# Designing a minibinder for a helical face of a bacterial toxin

The binder covers a helical surface on a bacterial toxin, where negatively charged aspartates lie among nonpolar alanine, leucine and isoleucine side chains.

Target sequence: MVVRRRPLAADDIAEISDHIADDSLRAADRWIDQLDEQFRLLATQPLMGRARDELAPGLRSFPFGRYVIFYQPIEGGIDVVRLLHSARDVDAQFGHLDA

Starting binder, 78 residues: MEVADFEIEPAGDRARITFHLVDGGEEVVEVPIPPGATDRDVFRAAARKMKELGLDLSPKLQLRVYESIKALLERLRQ

The starting binder meets this surface mainly through helix 2. Its P59 rests against target I13 and I32, K60 forms salt bridges with target D29 and D33, and L63 lies over target L25, A28 and D29. Binder Q62 and Y66 hydrogen-bond to target D18 and D22, respectively. From helix 1, R40 and K51 pair with target D22 and D11, while F43 touches target D18.

All complexes here are modeled, and the binding outcomes are predictions drawn from them, not measurements. Each trial alters the parent, meaning the best design so far, and is compared with it.

## Trial 1: R64G/E67R

Both changes fall in binder helix 2, where E67 touches target L25 and R64 has no consistent partner on the target. The variant is predicted to bind less strongly than the parent, which stays in place.

The model cannot place it reliably. Glycine may loosen the helix, or the charge reversal at 67 may be unfavorable, but the effects cannot be separated.

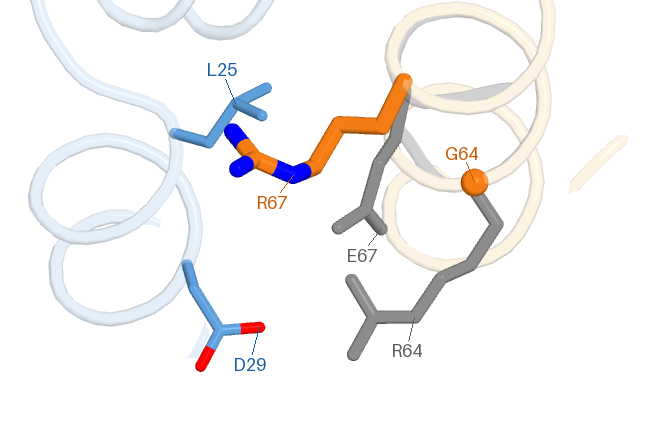
R64G/E67R overlaid on the parent's pose near target L25 and D29, with old side chains gray, new ones orange and target residues blue. Throughout, dashed lines are the polar contacts of just the one model drawn; a bond that most other predictions lack is treated as absent in the text.

## Trial 2: R14E/I33L

Binder R14 sits in strand 2 and I33 in a loop, and neither keeps contact with the target. Our model estimates that R14E/I33L boosts binding, so the variant becomes the parent.

The new residues also stay out of the interface, but the binder settles differently. Its Y66 moves its hydrogen bond from target D22 to D18 and gains contact with target L25, while binder F43 leaves target D18. The benefit is presumably indirect, and neither change can be credited alone.

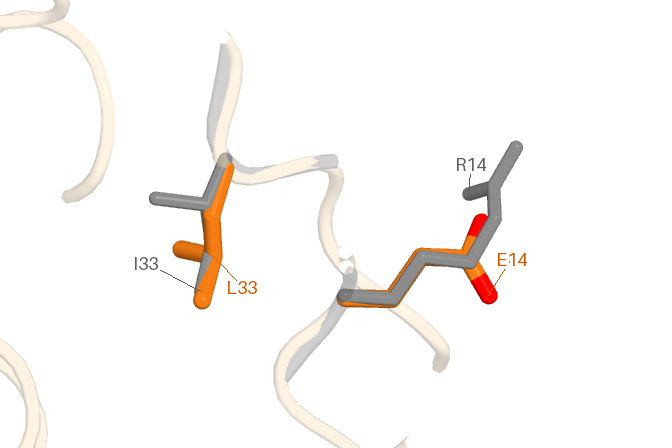
R14E/I33L with the earlier binder overlaid on the variant's pose, and no target residue near enough to draw.

## Trial 3: R40K/L63K

In the parent, R40 of helix 1 leans on target D22, and L63 of helix 2 nestles against target A28, D29 and I32. With R40K/L63K present, predicted binding appears greatly diminished.

No dependable arrangement emerges. Burying a lysine charge beside target A28 and I32 is plausibly costly, although the loss of arginine at binder position 40 may also matter.

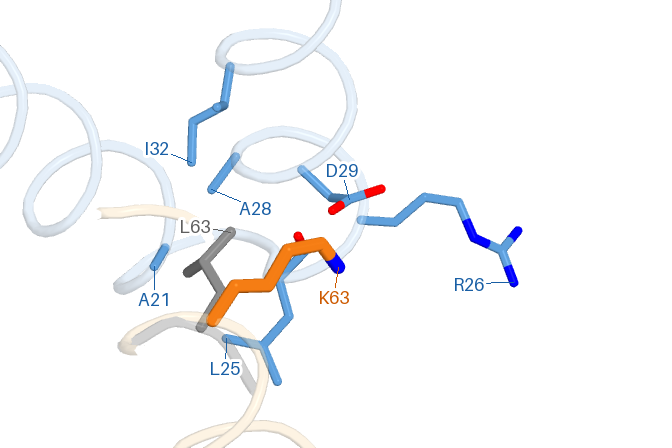
L63K overlaid on the parent's pose, with target L25, A28, D29 and I32.

## Trial 4: L63Y/Y66N

This trial enlarges binder L63, which covers target A28, D29 and I32, and shortens Y66, which hydrogen-bonds to target D18 and touches L25. The bottom line on L63Y/Y66N is much poorer predicted binding.

The new contacts are uncertain. Tyrosine may be too bulky for the leucine's place, and asparagine may be too short to reach target D18.

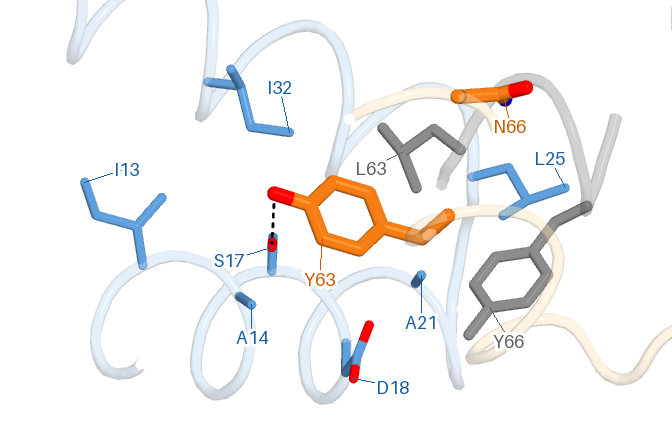
L63Y/Y66N, with target residues including D18, A21, L25 and I32.

## Trial 5: Y66H

Histidine replaces binder Y66, the helix 2 residue spanning target D18 and L25. Assessed for binding, this variant is expected to hold the target less strongly than the parent does.

H66 still touches target L25 but loses D18, and the hydrogen bond from binder Q62 to D18 disappears too. The smaller ring probably cannot place a donor where the tyrosine hydroxyl sits.

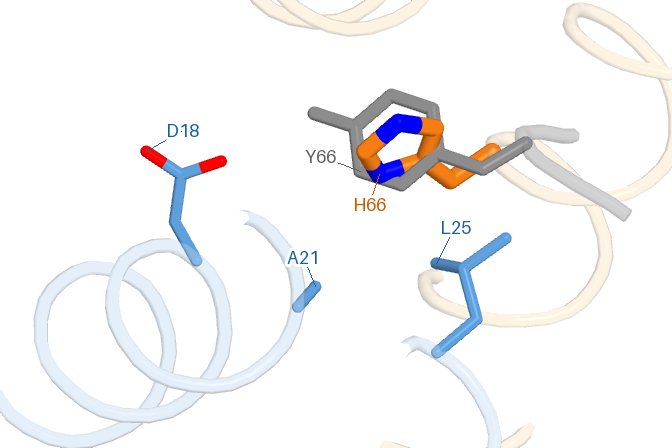
Y66H, with target D18, A21 and L25.

## Trial 6: Y66F

This change keeps the ring of binder Y66, which meets target D18 and L25, and removes its hydroxyl. The model estimates that Y66F diminishes binding.

F66 remains against target D18 but cannot hydrogen-bond to it, and no longer reaches L25. Histidine and phenylalanine both lose the bond to D18, which suggests that the hydroxyl is a useful part of tyrosine here.

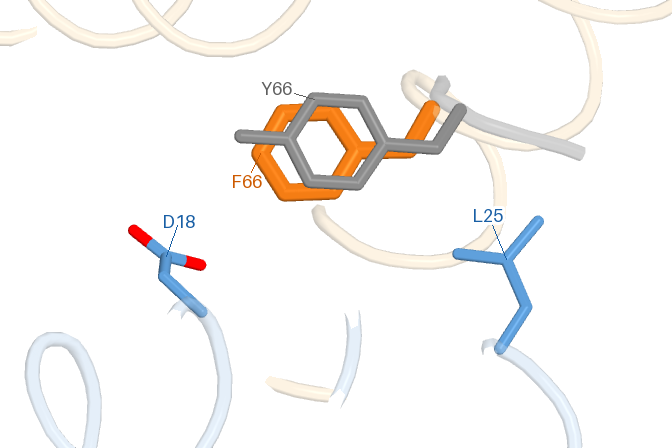
Y66F, with target D18 and L25.

## Trial 7: K60R/Y66F

Y66F, beside target D18 and L25, now accompanies arginine in place of binder K60. That helix 2 lysine pairs with target D29 and D33 and lies along I32. In the presence of both changes, modeled binding appears sharply reduced.

The variant finds no well-defined placement. Because Y66F alone costs less, K60R probably adds harm in this combination. Arginine keeps the charge, but its broader tip may fit these aspartates less well.

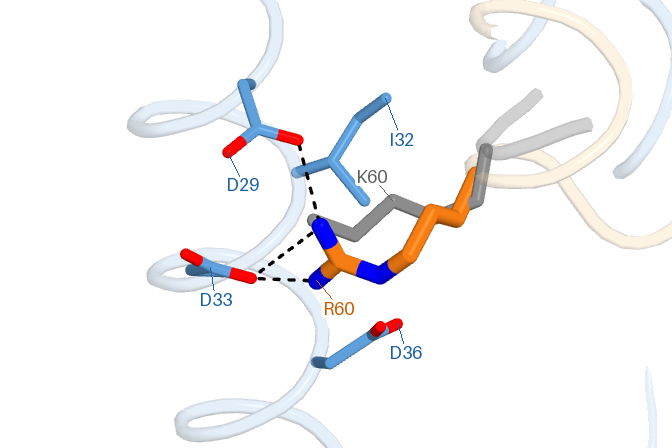
K60R, with target D29, I32, D33 and D36.

## Trial 8: K60L/Y66I

Aliphatic side chains replace binder K60, the partner of target D29 and D33, and Y66, the partner of target D18. For K60L/Y66I, the prediction comes down to far poorer binding.

How this variant would sit is unclear. Neither new side chain can form a salt bridge or hydrogen bond, so leaving those aspartates unpaired is a likely cause, though each change's share is unknown.

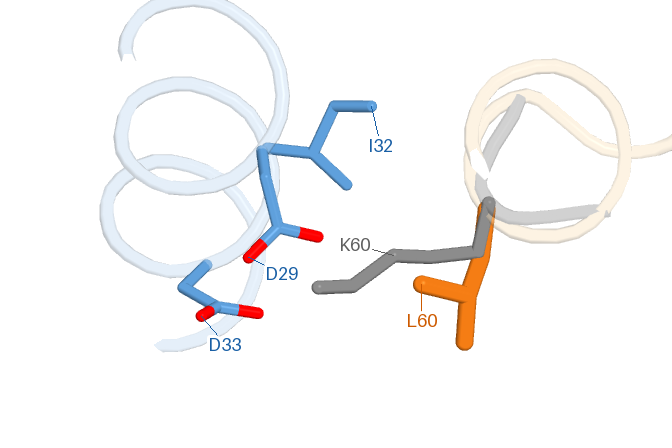
K60L overlaid on the parent's pose, with target D29, I32, D33 and D36.

## Trial 9: Q62Y

Binder Q62, in helix 2, donates a hydrogen bond to target D18 and here becomes tyrosine. The Q62Y variant is computed to bind far less strongly than the parent.

Its contacts cannot be assigned with confidence. Tyrosine can also donate a hydrogen bond, but its rigid ring may crowd the site or point the hydroxyl away from the aspartate.

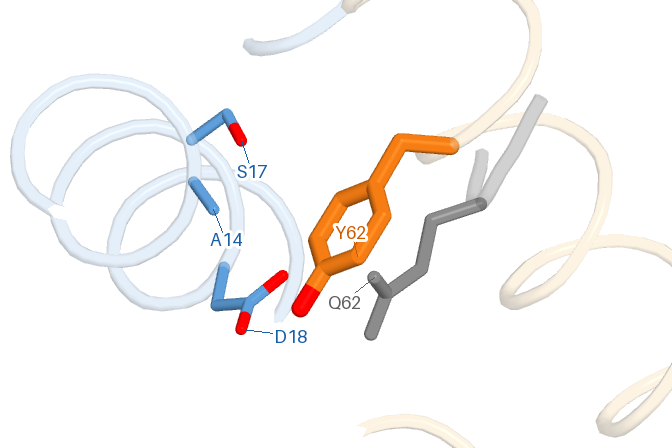
Q62Y, with target A14, S17 and D18.

## Trial 10: R40N

Asparagine replaces binder R40, which reaches from helix 1 to target D22. By our model's estimate, R40N greatly weakens binding.

The binder no longer adopts a clear position. A short, neutral side chain gives up both reach and positive charge, and either could matter beside an acidic stretch of the target.

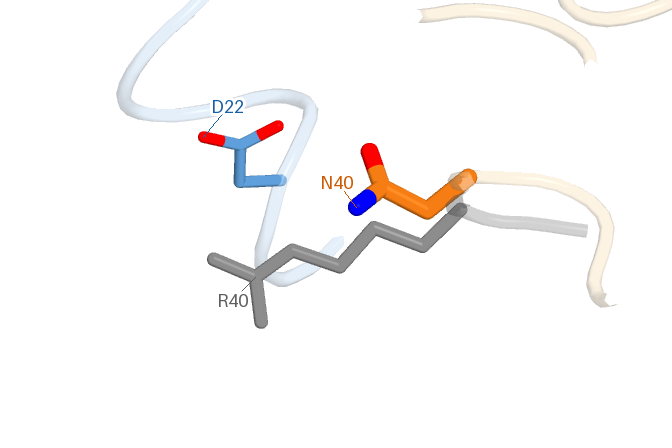
R40N overlaid on the parent's pose, with target D22.

## Trial 11: R40E/F43L

Both changes lie in binder helix 1, where R40 contacts target D22 and F43 contacts target L25. With R40E/F43L in place, predicted binding appears much weaker.

The modeled complex is too uncertain to interpret. Glutamate would be expected to repel target D22, and losing the arginine is already costly in R40N. The effect of F43L remains unresolved.

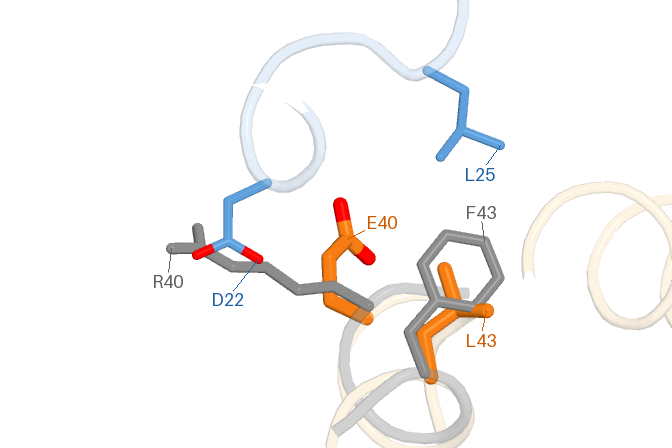
R40E/F43L overlaid on the parent's pose, with target D22 and L25.

## Trial 12: E67L

Binder E67, in helix 2, only grazes target L25 and is changed to leucine. The upshot for E67L is much poorer computed binding.

No convincing placement results, and the parent's light contact does not explain so large a loss. The glutamate might help through the binder's own structure or charge balance.

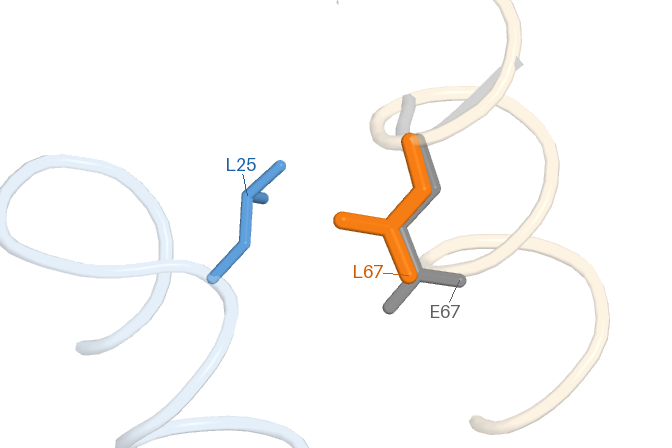
E67L overlaid on the parent's pose, with target L25.

## Trial 13: K60F/E67M

Two charged binder residues become nonpolar: K60, which engages target D29, I32 and D33, and E67, at the edge of target L25. The model estimates that K60F/E67M cuts binding severely.

The variant's orientation is unresolved. Phenylalanine cannot replace the lysine's salt bridges, but E67L shows that a change at 67 can be costly alone, so either position could be responsible.

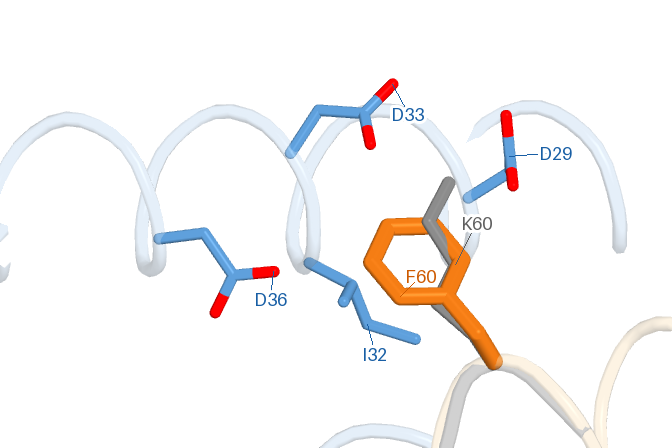
K60F overlaid on the parent's pose, with target D29, I32, D33 and D36.

## Trial 14: L63A

This change trims binder L63, seated against target A28, D29 and I32, to a methyl side chain. In the presence of L63A, modeled binding appears far weaker.

The model offers no trustworthy complex. Alanine suits helices, so lost nonpolar contact is a likelier cause than a damaged helix. The lysine and tyrosine variants also fit a need for a medium-sized hydrophobic residue, although each carries a second change.

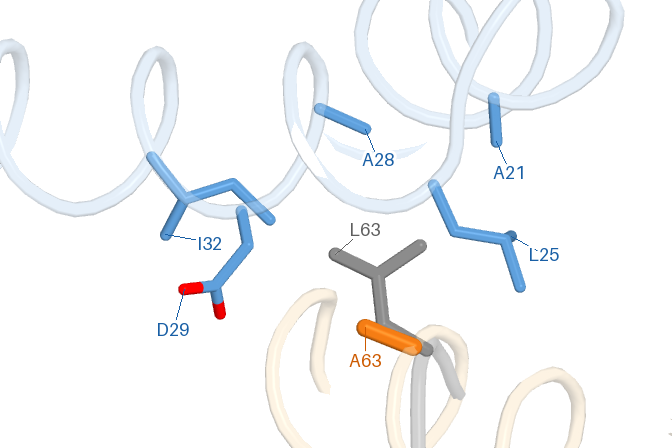
L63A overlaid on the parent's pose, with target L25, A28, D29 and I32.

## Trial 15: Q62I

Isoleucine takes the place of binder Q62, whose amide bonds to target D18. The bottom line for Q62I is a large drop in predicted binding.

The new contacts remain undetermined. Isoleucine's branched, nonpolar side chain has no donor for the aspartate, which probably accounts for some of the loss.

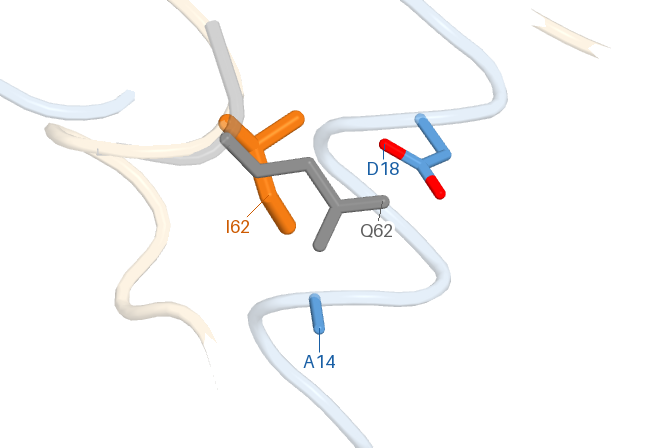
Q62I overlaid on the parent's pose, with target A14 and D18.

## Trial 16: Q62R

Arginine takes the place of binder Q62, the neutral hydrogen-bond partner of target D18. The variant is predicted to bind far more strongly than the parent, and the change is carried forward.

R62 forms a salt bridge with target D18 and lies against target A14. Binder K70 gains contact with target L25 as Y66 loses it. Arginine probably suits this site because it combines positive charge with flexible reach, which tyrosine and isoleucine do not.

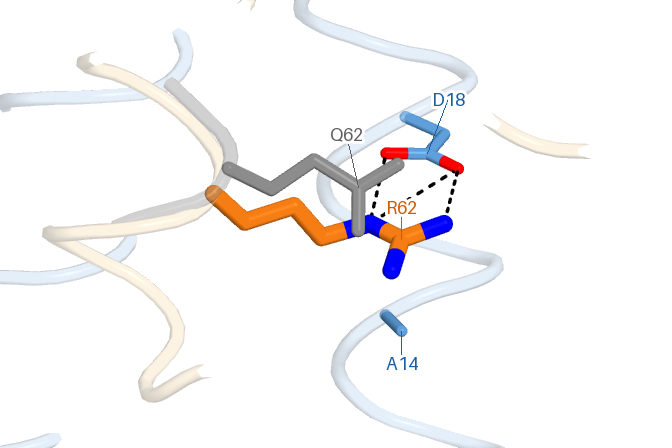
Q62R, with target A14 and D18.

## What this target wants from a binder

The best design is R14E/I33L/Q62R. It is predicted to bind far better than the starting binder, and its interface is modeled with confidence.

Final sequence: MEVADFEIEPAGDEARITFHLVDGGEEVVEVPLPPGATDRDVFRAAARKMKELGLDLSPKLRLRVYESIKALLERLRQ

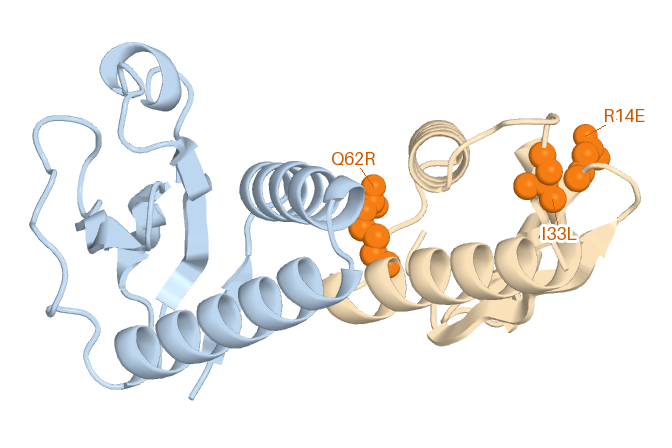
The whole final complex, with the target pale blue, the binder pale orange and the R14E/I33L/Q62R side chains as orange spheres.

The predictions favor positive charges and hydrogen-bond donors arranged around a small hydrophobic center. On binder helix 2, that center is P59 against target I13 and I32, and a leucine at 63 against target A28, D29 and I32. Around it, they favor lysine at 60 for target D29 and D33, arginine at 62 for target D18, and tyrosine at 66 to hydrogen-bond to the same aspartate.

On binder helix 1, arginine is favored at 40, where it finally touches target D22 and pairs with D23. Binder R44 pairs with target D22, while F43, E67 and K70 surround target L25. Glutamate is worth keeping at 67, though the reason is unclear. Binder P59, R44 and K70 are never varied, and F43 never alone, so their preferences remain open.

The predictions argue against shrinking binder position 63, removing the hydroxyl at 66, giving up the arginine at 40, or putting tyrosine or isoleucine at 62. Paired changes also caution, less firmly, against charge or extra bulk at 63 and against replacing the lysine at 60, even with arginine.